The target is a ribosomal-protein-alanine N-acetyltransferase from Streptosporangiales: MVNDGAGTARVVLRRVGVGDEEEFVRLARVSAGSHHPWMSLPVTGEDFRFYLGRFADPLAAEGLLVCVRETGVIAGHISINSIIRGRFQNGSLAYAAFAPSAGRGYMSEGLGLVLRYAFEELRLHRLEAQIQPGNHDSIRLVRRHGFRYEGLAPELLFIDGAWRDHERWAITSGMVEGVAGEPHPTLPVR

The starting design is a 65-residue minibinder: MDYKKFFLDLKREDPLFALTILNFFLRENGLDYNLSEKDLDKLYEFAYRIYQKYPDKYYSMFYGA

Backbone model:
Amino acid sequence: MVNDGAGTARVVLRRVGVGDEEEFVRLARVSAGSHHPWMSLPVTGEDFRFYLGRFADPLAAEGLLVCVRETGVIAGHISINSIIRGRFQNGSLAYAAFAPSAGRGYMSEGLGLVLRYAFEELRLHRLEAQIQPGNHDSIRLVRRHGFRYEGLAPELLFIDGAWRDHERWAITSGMVEGVAGEPHPTLPVR
Amino acid sequence: MDYKKFFLDLKREDPLFALTILNFFLRENGLDYNLSEKDLDKLYEFAYRIYQKYPDKYYSMFYGA
Repeated sequence: MVNDGAGTARVVLRRVGVGDEEEFVRLARVSAGSHHPWMSLPVTGEDFRFYLGRFADPLAAEGLLVCVRETGVIAGHISINSIIRGRFQNGSLAYAAFAPSAGRGYMSEGLGLVLRYAFEELRLHRLEAQIQPGNHDSIRLVRRHGFRYEGLAPELLFIDGAWRDHERWAITSGMVEGVAGEPHPTLPVR
Repeated sequence: MDYKKFFLDLKREDPLFALTILNFFLRENGLDYNLSEKDLDKLYEFAYRIYQKYPDKYYSMFYGA
């Protein structure tokens, strides 16, 4: 998973790995103020190595980095969690922009690449984002990419000491312009 | 403390978190899934300590947006 093949995109995607510890932790530390209270990323090396355990099986979850094409600088992190195949073909997104690269549109471009990757390469049918209502930047991001608001889920997730309300946003492959093919919901021998 | 029982309860309650801890343990110790009984005992105690270190605020690393 890399470069979109066109060569004009300002960002590329790659999987987060052990070699990213130093840069990731530094960026998470300087970005913690902008991530709070919506999410936390690991801010120590040990926390990062613990966090990578989530992505040891890419069939269950994928941890991706949005990197600036020209410099290789990590601009953001997008994960696809709780991947369930069969008749669901769904993944749940989590994401955070890193402050030094914020405001340049990189995360929006990165999300566009993730949508294409998820629907064309992973052959998922649907992606979800659960977003706390006060997280206006996150809501604007997914709305810009054509996610549909599906409703408010009161007390959806236990985060930071309480059951937190979330807005449910989702997108399916047919809603993304230019995505090739339709995912198949059945086993390979179909 | 019955660390084995704790880990089995954690696996039932939050299998993804339990799996994340296991993968972390394996990497930190240079081990694979073919664990000896001694390494399993170490895993169980390790899991308890990691679980206590990562309270609710760290769940947003796995579920937040």

The site centres on the target helix running from Glu46 to Ala56 and includes the loop from Trp38 to Pro42 and nearby strands. The binder meets it with its second and third helices and its C-terminal tail.

Every structure and outcome here is computed, and none comes from a binding measurement. Each candidate is compared with the parent sequence, the best design up to that point. Swaps always name binder residues.

## Candidate 1: Asp56Glu

Asp56, in the third helix, rests against target Phe158. Lengthening it is predicted to be tolerated, with no real gain, so the parent sequence stays. Glu56 only grazes target Phe158, Asp160 and Gly161, and binder Tyr58 loses its hydrogen bond to target Asp47. Neither original contact seems essential.

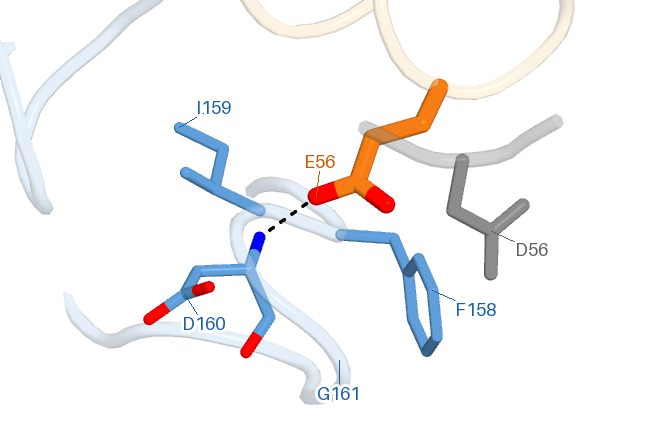
Asp56Glu beside target Phe158, Asp160 and Gly161, with the old side chain gray, the new one orange and target residues blue. The close-ups each come from a single predicted structure, whose polar contacts are dashed; the text counts only contacts that most of the models share.

## Candidate 2: Lys53Tyr/Ser60Trp

Lys53 forms a salt bridge with target Glu46, and Ser60 hydrogen-bonds to target Ser40. The pair is predicted to be damaging and is dropped. No reliable binding mode emerges. The lost charge pair or the bulk of tryptophan could be responsible, but the two cannot be separated.

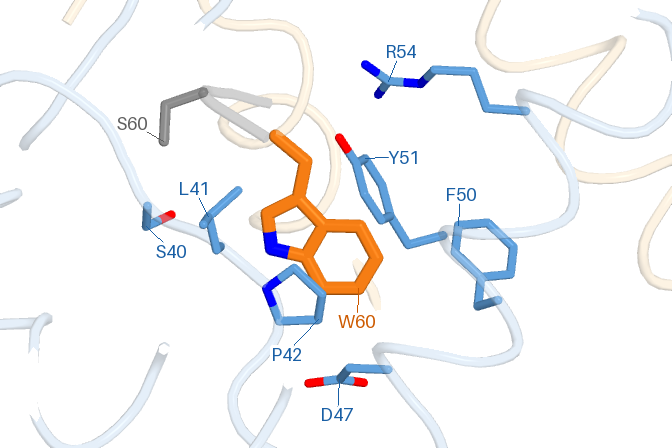
Ser60Trp among target Ser40, Leu41, Pro42 and Tyr51.

## Candidate 3: Tyr63Arg

Tyr63, in the tail, lies against target Leu157. Arginine here is predicted to be damaging, and the complex becomes uncertain. A flexible, charged side chain is probably a poorer partner for leucine than an aromatic ring.

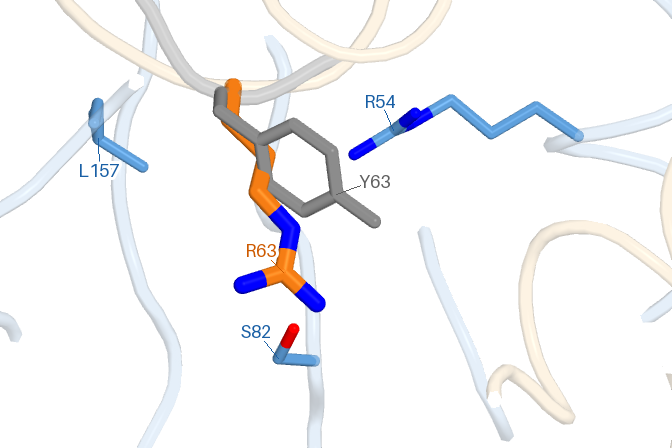
Tyr63Arg with target Arg54, Ser82 and Leu157.

## Candidate 4: Phe24Tyr/Ala65Met

Phe24 packs against target Arg49 and Phe50. The terminal Ala65 touches target Tyr95, and its backbone hydrogen-bonds to target Asn135. Together the swaps are predicted to be tolerated but bring no advantage, and neither is kept.

Tyr24 retains the same partners. Met65 adds packing with target Ala94 and Ile131 and backbone hydrogen bonds with Gln130 and Gln132, while binder Tyr58 loses its bond to target Asp47. Extra contacts need not make a better design.

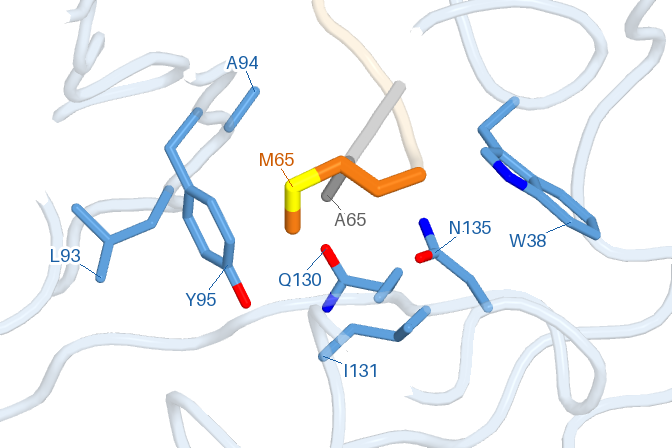
Ala65Met near target Ala94, Tyr95, Gln130, Ile131 and Asn135.

## Candidate 5: Tyr54Phe

Tyr54 both packs against target Asp47 and hydrogen-bonds to it. Removing its hydroxyl is predicted to be damaging, leaving the binder without a dependable placement. Because the ring remains, the likely cause is the loss of a hydrogen-bond donor beside the carboxylate.

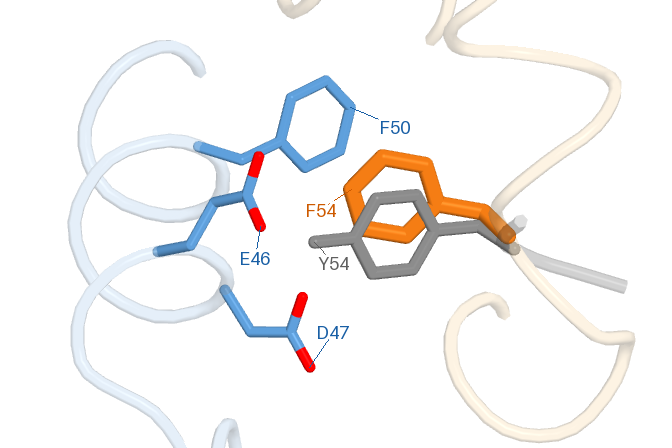
Tyr54Phe with target Glu46, Asp47 and Phe50.

## Candidate 6: Phe17His/Glu28Asp

In the second helix, Phe17 contacts target Phe50, and Glu28 forms a salt bridge with target Arg49. This combination is predicted to be severely damaging, and no convincing complex is found. Histidine makes a hydrophobic contact more polar, and aspartate shortens the reach toward the arginine. Either could contribute.

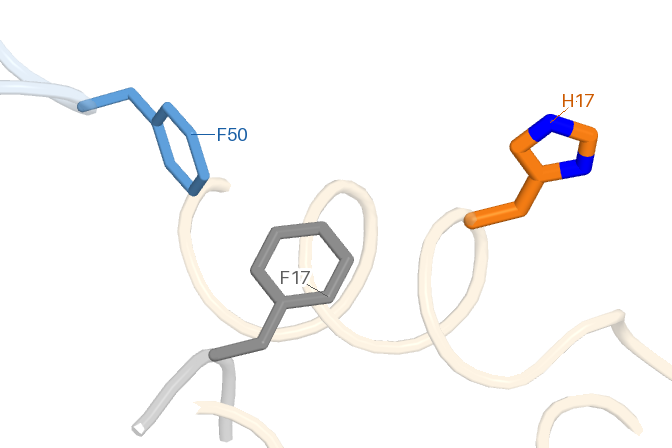
Phe17His beside target Phe50, with the variant laid onto the earlier design's pose.

## Candidate 7: Asp56Glu/Tyr58Arg

Asp56 touches target Phe158, while Tyr58 packs against and hydrogen-bonds to target Asp47. Changing both is predicted to be damaging, and the docking is no longer well defined. Asp56Glu was harmless alone, so suspicion falls on Tyr58Arg. Candidates 1 and 4 lost the Tyr58 hydrogen bond without penalty, which suggests that the ring matters more, or that arginine fits poorly.

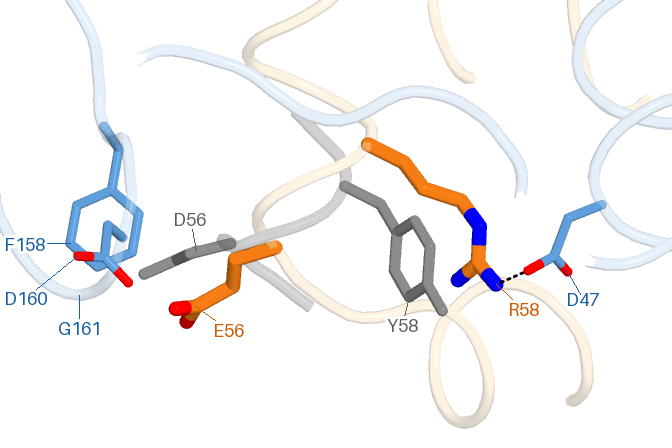
Tyr58Arg/Asp56Glu with target Asp47, Phe158, Asp160 and Gly161.

## Candidate 8: Phe17Asn

This swap alters only Phe17, the ring resting on target Phe50. It is predicted to be severely damaging, with no trustworthy pose. Both polar replacements at this position have accompanied a large loss, so target Phe50 probably needs a large hydrophobic neighbour here.

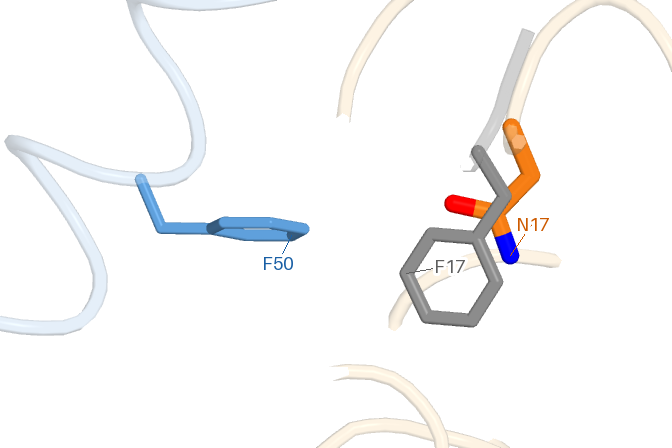
Phe17Asn next to target Phe50.

## Candidate 9: Phe62Tyr

Phe62, late in the third helix, sits against target Tyr51 and Arg54. An added hydroxyl is predicted to be damaging, and the binder cannot be placed with confidence. The ring tip may lack room or a polar partner for it.

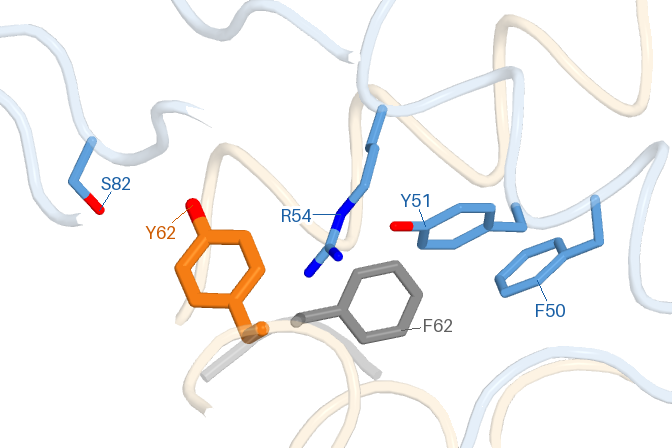
Phe62Tyr among target Phe50, Tyr51, Arg54 and Ser82.

## Candidate 10: Asn23Gln

Asn23 hydrogen-bonds to the backbone of target Gly53 and packs against Gly53 and Ala56. The longer amide is predicted to be damaging, and the binding geometry becomes unclear. A backbone partner has little freedom to adjust, so an extra methylene may carry the amide out of position.

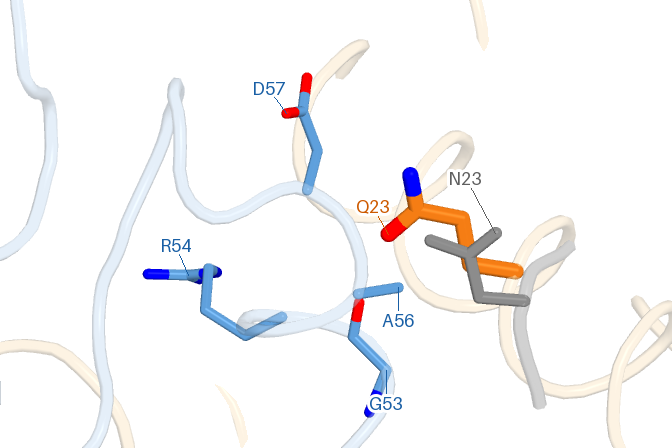
Asn23Gln with target Gly53, Arg54, Ala56 and Asp57.

## Candidate 11: Tyr59Thr

Tyr59 only brushes target Phe158. Threonine is predicted to be tolerated, leaving the design about level, and is not adopted. It packs against target Leu157 and Phe158 and hydrogen-bonds to the Phe158 backbone, while the bond from binder Tyr58 to target Asp47 disappears. This position apparently does not need a ring.

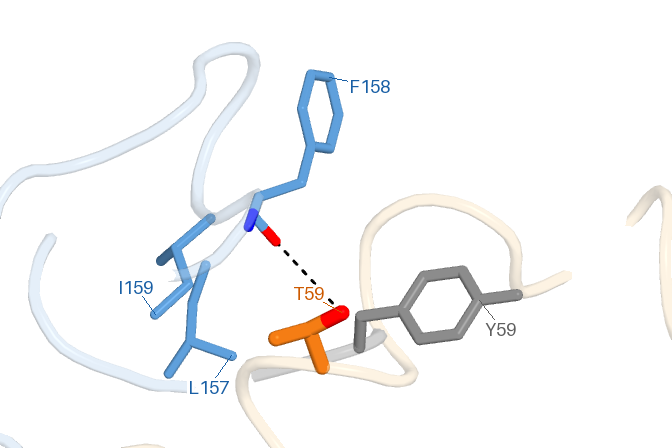
Tyr59Thr beside target Leu157, Phe158 and Ile159.

## Candidate 12: Leu16Asp

Leu16, early in the second helix, leans on target Arg54. Aspartate is predicted to be advantageous, and this candidate becomes the parent sequence.

Asp16 makes only glancing contact with target Arg54, and binder Met61 loses touch with target Leu41, so the contacts do not explain the gain. Attraction to the nearby positive charge may help, as may aspartate's general suitability near the start of a helix.

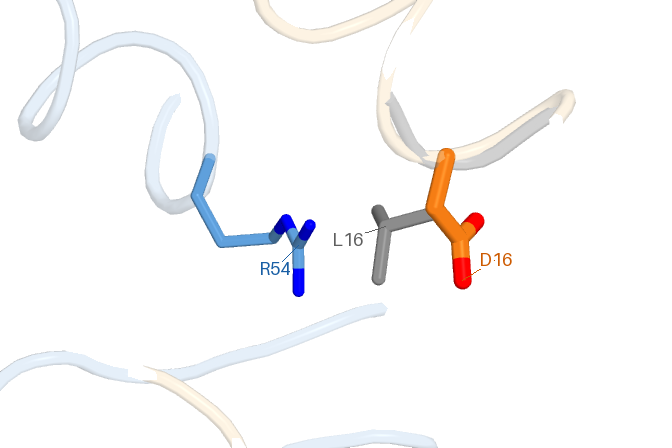
Leu16Asp next to target Arg54.

## Candidate 13: Leu19Lys

Leu19 has no persistent contact with the target. Lysine is predicted to be damaging and is discarded. It comes just within reach of target Asp57 and Ala60, which hardly accounts for the loss. Leucine may instead support the binder's own fold.

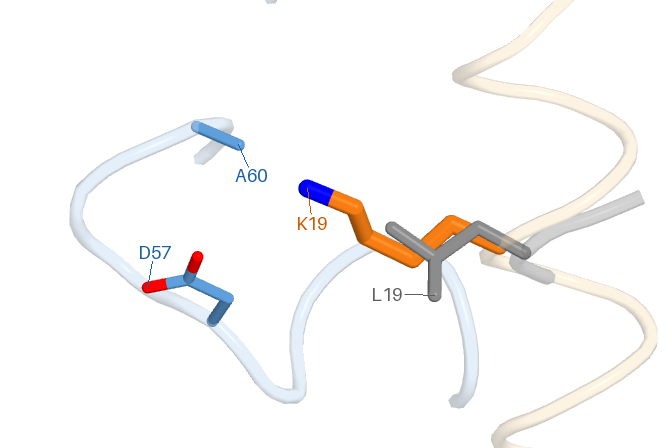
Leu19Lys near target Asp57 and Ala60.

## Candidate 14: Pro55Gln

Pro55 lies in the third helix and makes no lasting target contact. Its replacement is predicted to be strongly advantageous, giving a new parent sequence that also carries Asp16.

Gln55 stays off the target too, and the changes appear elsewhere. Binder Asp16 now packs against target Arg54 and forms a salt bridge with it, Tyr54 gains a hydrogen bond to the target Asp47 backbone, and Met61 leaves target Pro42. Proline constrains the backbone and lacks an amide hydrogen, so removing it may let the helix settle into a better fit.

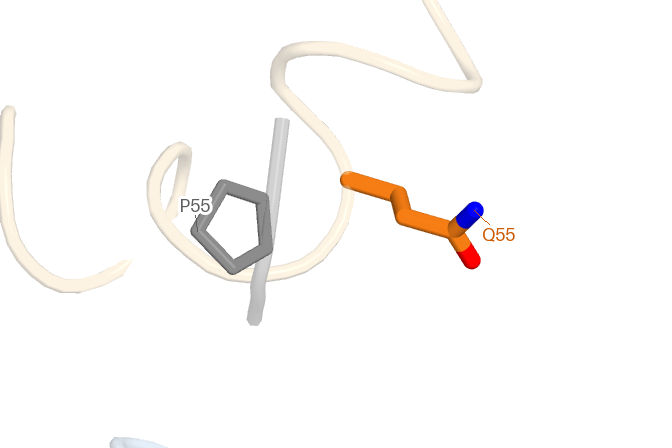
Pro55Gln, with the old binder laid onto the new pose and no target residue close enough to draw.

## Candidate 15: Phe62Met

In this parent sequence, Phe62 contacts target Tyr51, Arg54 and Phe55, and its backbone hydrogen-bonds to target Asn81. Methionine is predicted to be damaging, so phenylalanine stays.

Met62 keeps only the Arg54 contact. Binder Asp16 also loses its packing with target Arg54, Tyr63 its hydrogen bond to that residue, and Met61 its contact with target Phe50. Taken with Phe62Tyr, this suggests a pocket suited to a flat, unsubstituted ring.

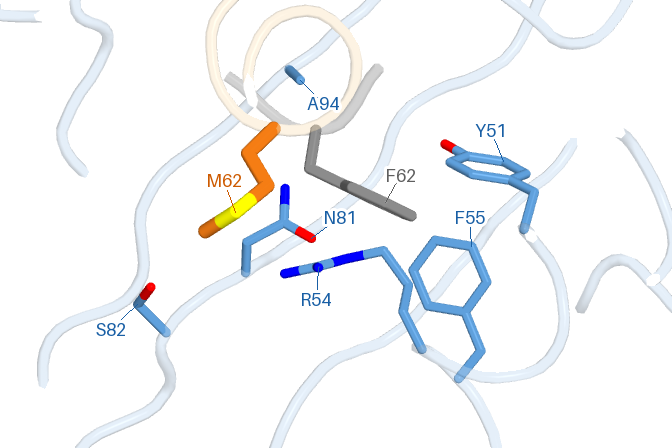
Phe62Met among target Tyr51, Arg54, Phe55 and Asn81.

## Candidate 16: Glu13Ile/Arg27Met

Glu13, in the first helix, has no regular target partner, while Arg27 touches target Val18. The two swaps are predicted to be tolerated, with little net change, and the parent sequence is retained. Ile13 remains off the interface, and Met27 packs against target Leu52 instead. Position 27 may need nonpolar length more than charge.

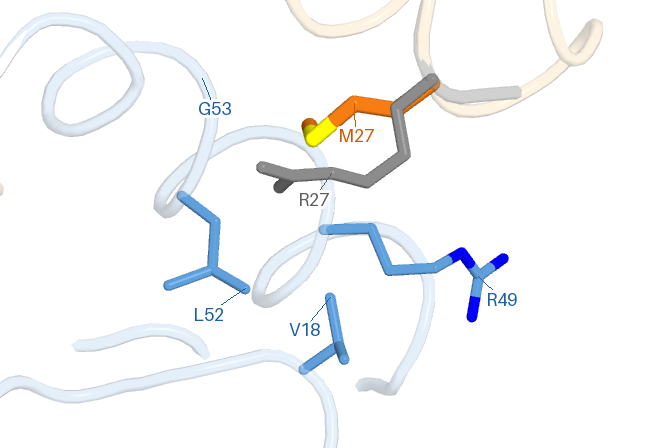
Arg27Met with target Val18, Arg49, Leu52 and Gly53.

## Candidate 17: Met61Phe/Gly64Gln

Met61 packs against target Phe50 and Tyr51, and Gly64 skims target Trp38, Met39, Ala94 and Tyr95. This pair is predicted to be advantageous, and both swaps are kept.

Phe61 holds the earlier contacts and adds target Ser40, Leu41 and Pro42. Gln64 packs against target Met39, Ile159 and His166 and hydrogen-bonds to Gln132 and His166. Binder Ala65 gains contact with target Ala129 and a backbone hydrogen bond with Gln130, while Ser60 rearranges its bonding to target Ser40. Both larger side chains plausibly fill unused space, but neither can be credited alone.

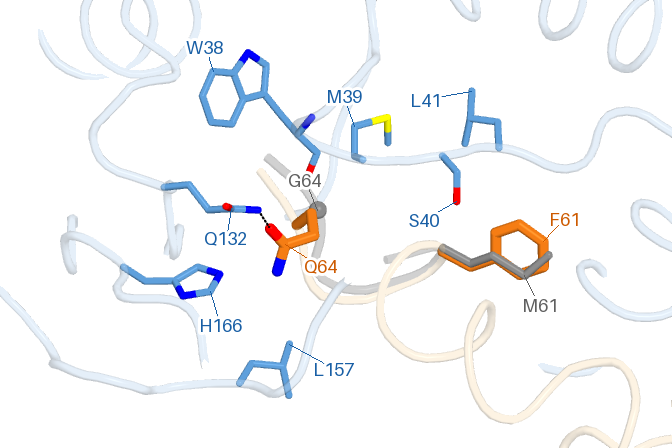
Gly64Gln/Met61Phe with target Met39, Ser40, Leu41, Gln132 and His166.

## The resulting design

The best design overall carries Leu16Asp/Pro55Gln/Met61Phe/Gly64Gln. It is predicted to be far better than the start, with a confidently modelled interface.

Its sequence is: MDYKKFFLDLKREDPDFALTILNFFLRENGLDYNLSEKDLDKLYEFAYRIYQKYQDKYYSFFYQA

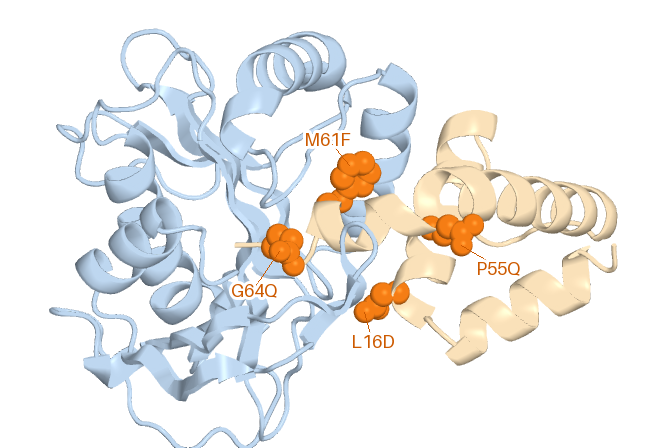
The whole final complex, with the target pale blue, the binder pale orange and the side chains that differ from the start as orange spheres.

## What this target wants

The predictions favor a hydrophobic centre around target Phe50, formed by binder Phe17, Thr20, Phe24, Ile50, Tyr54, Tyr58 and Phe61. Beside it, phenylalanine is preferred at binder position 62, against target Tyr51, Arg54 and Phe55.

Around this centre they favor well-matched polar groups: binder Tyr54 with its hydroxyl on target Asp47, the short Asn23 on the target Gly53 backbone, and Asp16 facing target Arg54. Modelled salt bridges also join binder Glu28 to target Arg49, binder Arg49 and Lys53 to target Glu46, and binder Lys57 to target Asp47, though none is tested alone. Glutamine is favored over proline at binder position 55, and Phe61 and Gln64 are favored as a pair.

The predictions argue against polar residues at binder position 17, lysine at 19, glutamine at 23, phenylalanine at 54, tyrosine or methionine at 62, and arginine at 63 and probably 58. Positions 13, 24, 27, 56, 59 and 65 appear more forgiving, at least for the swaps tried.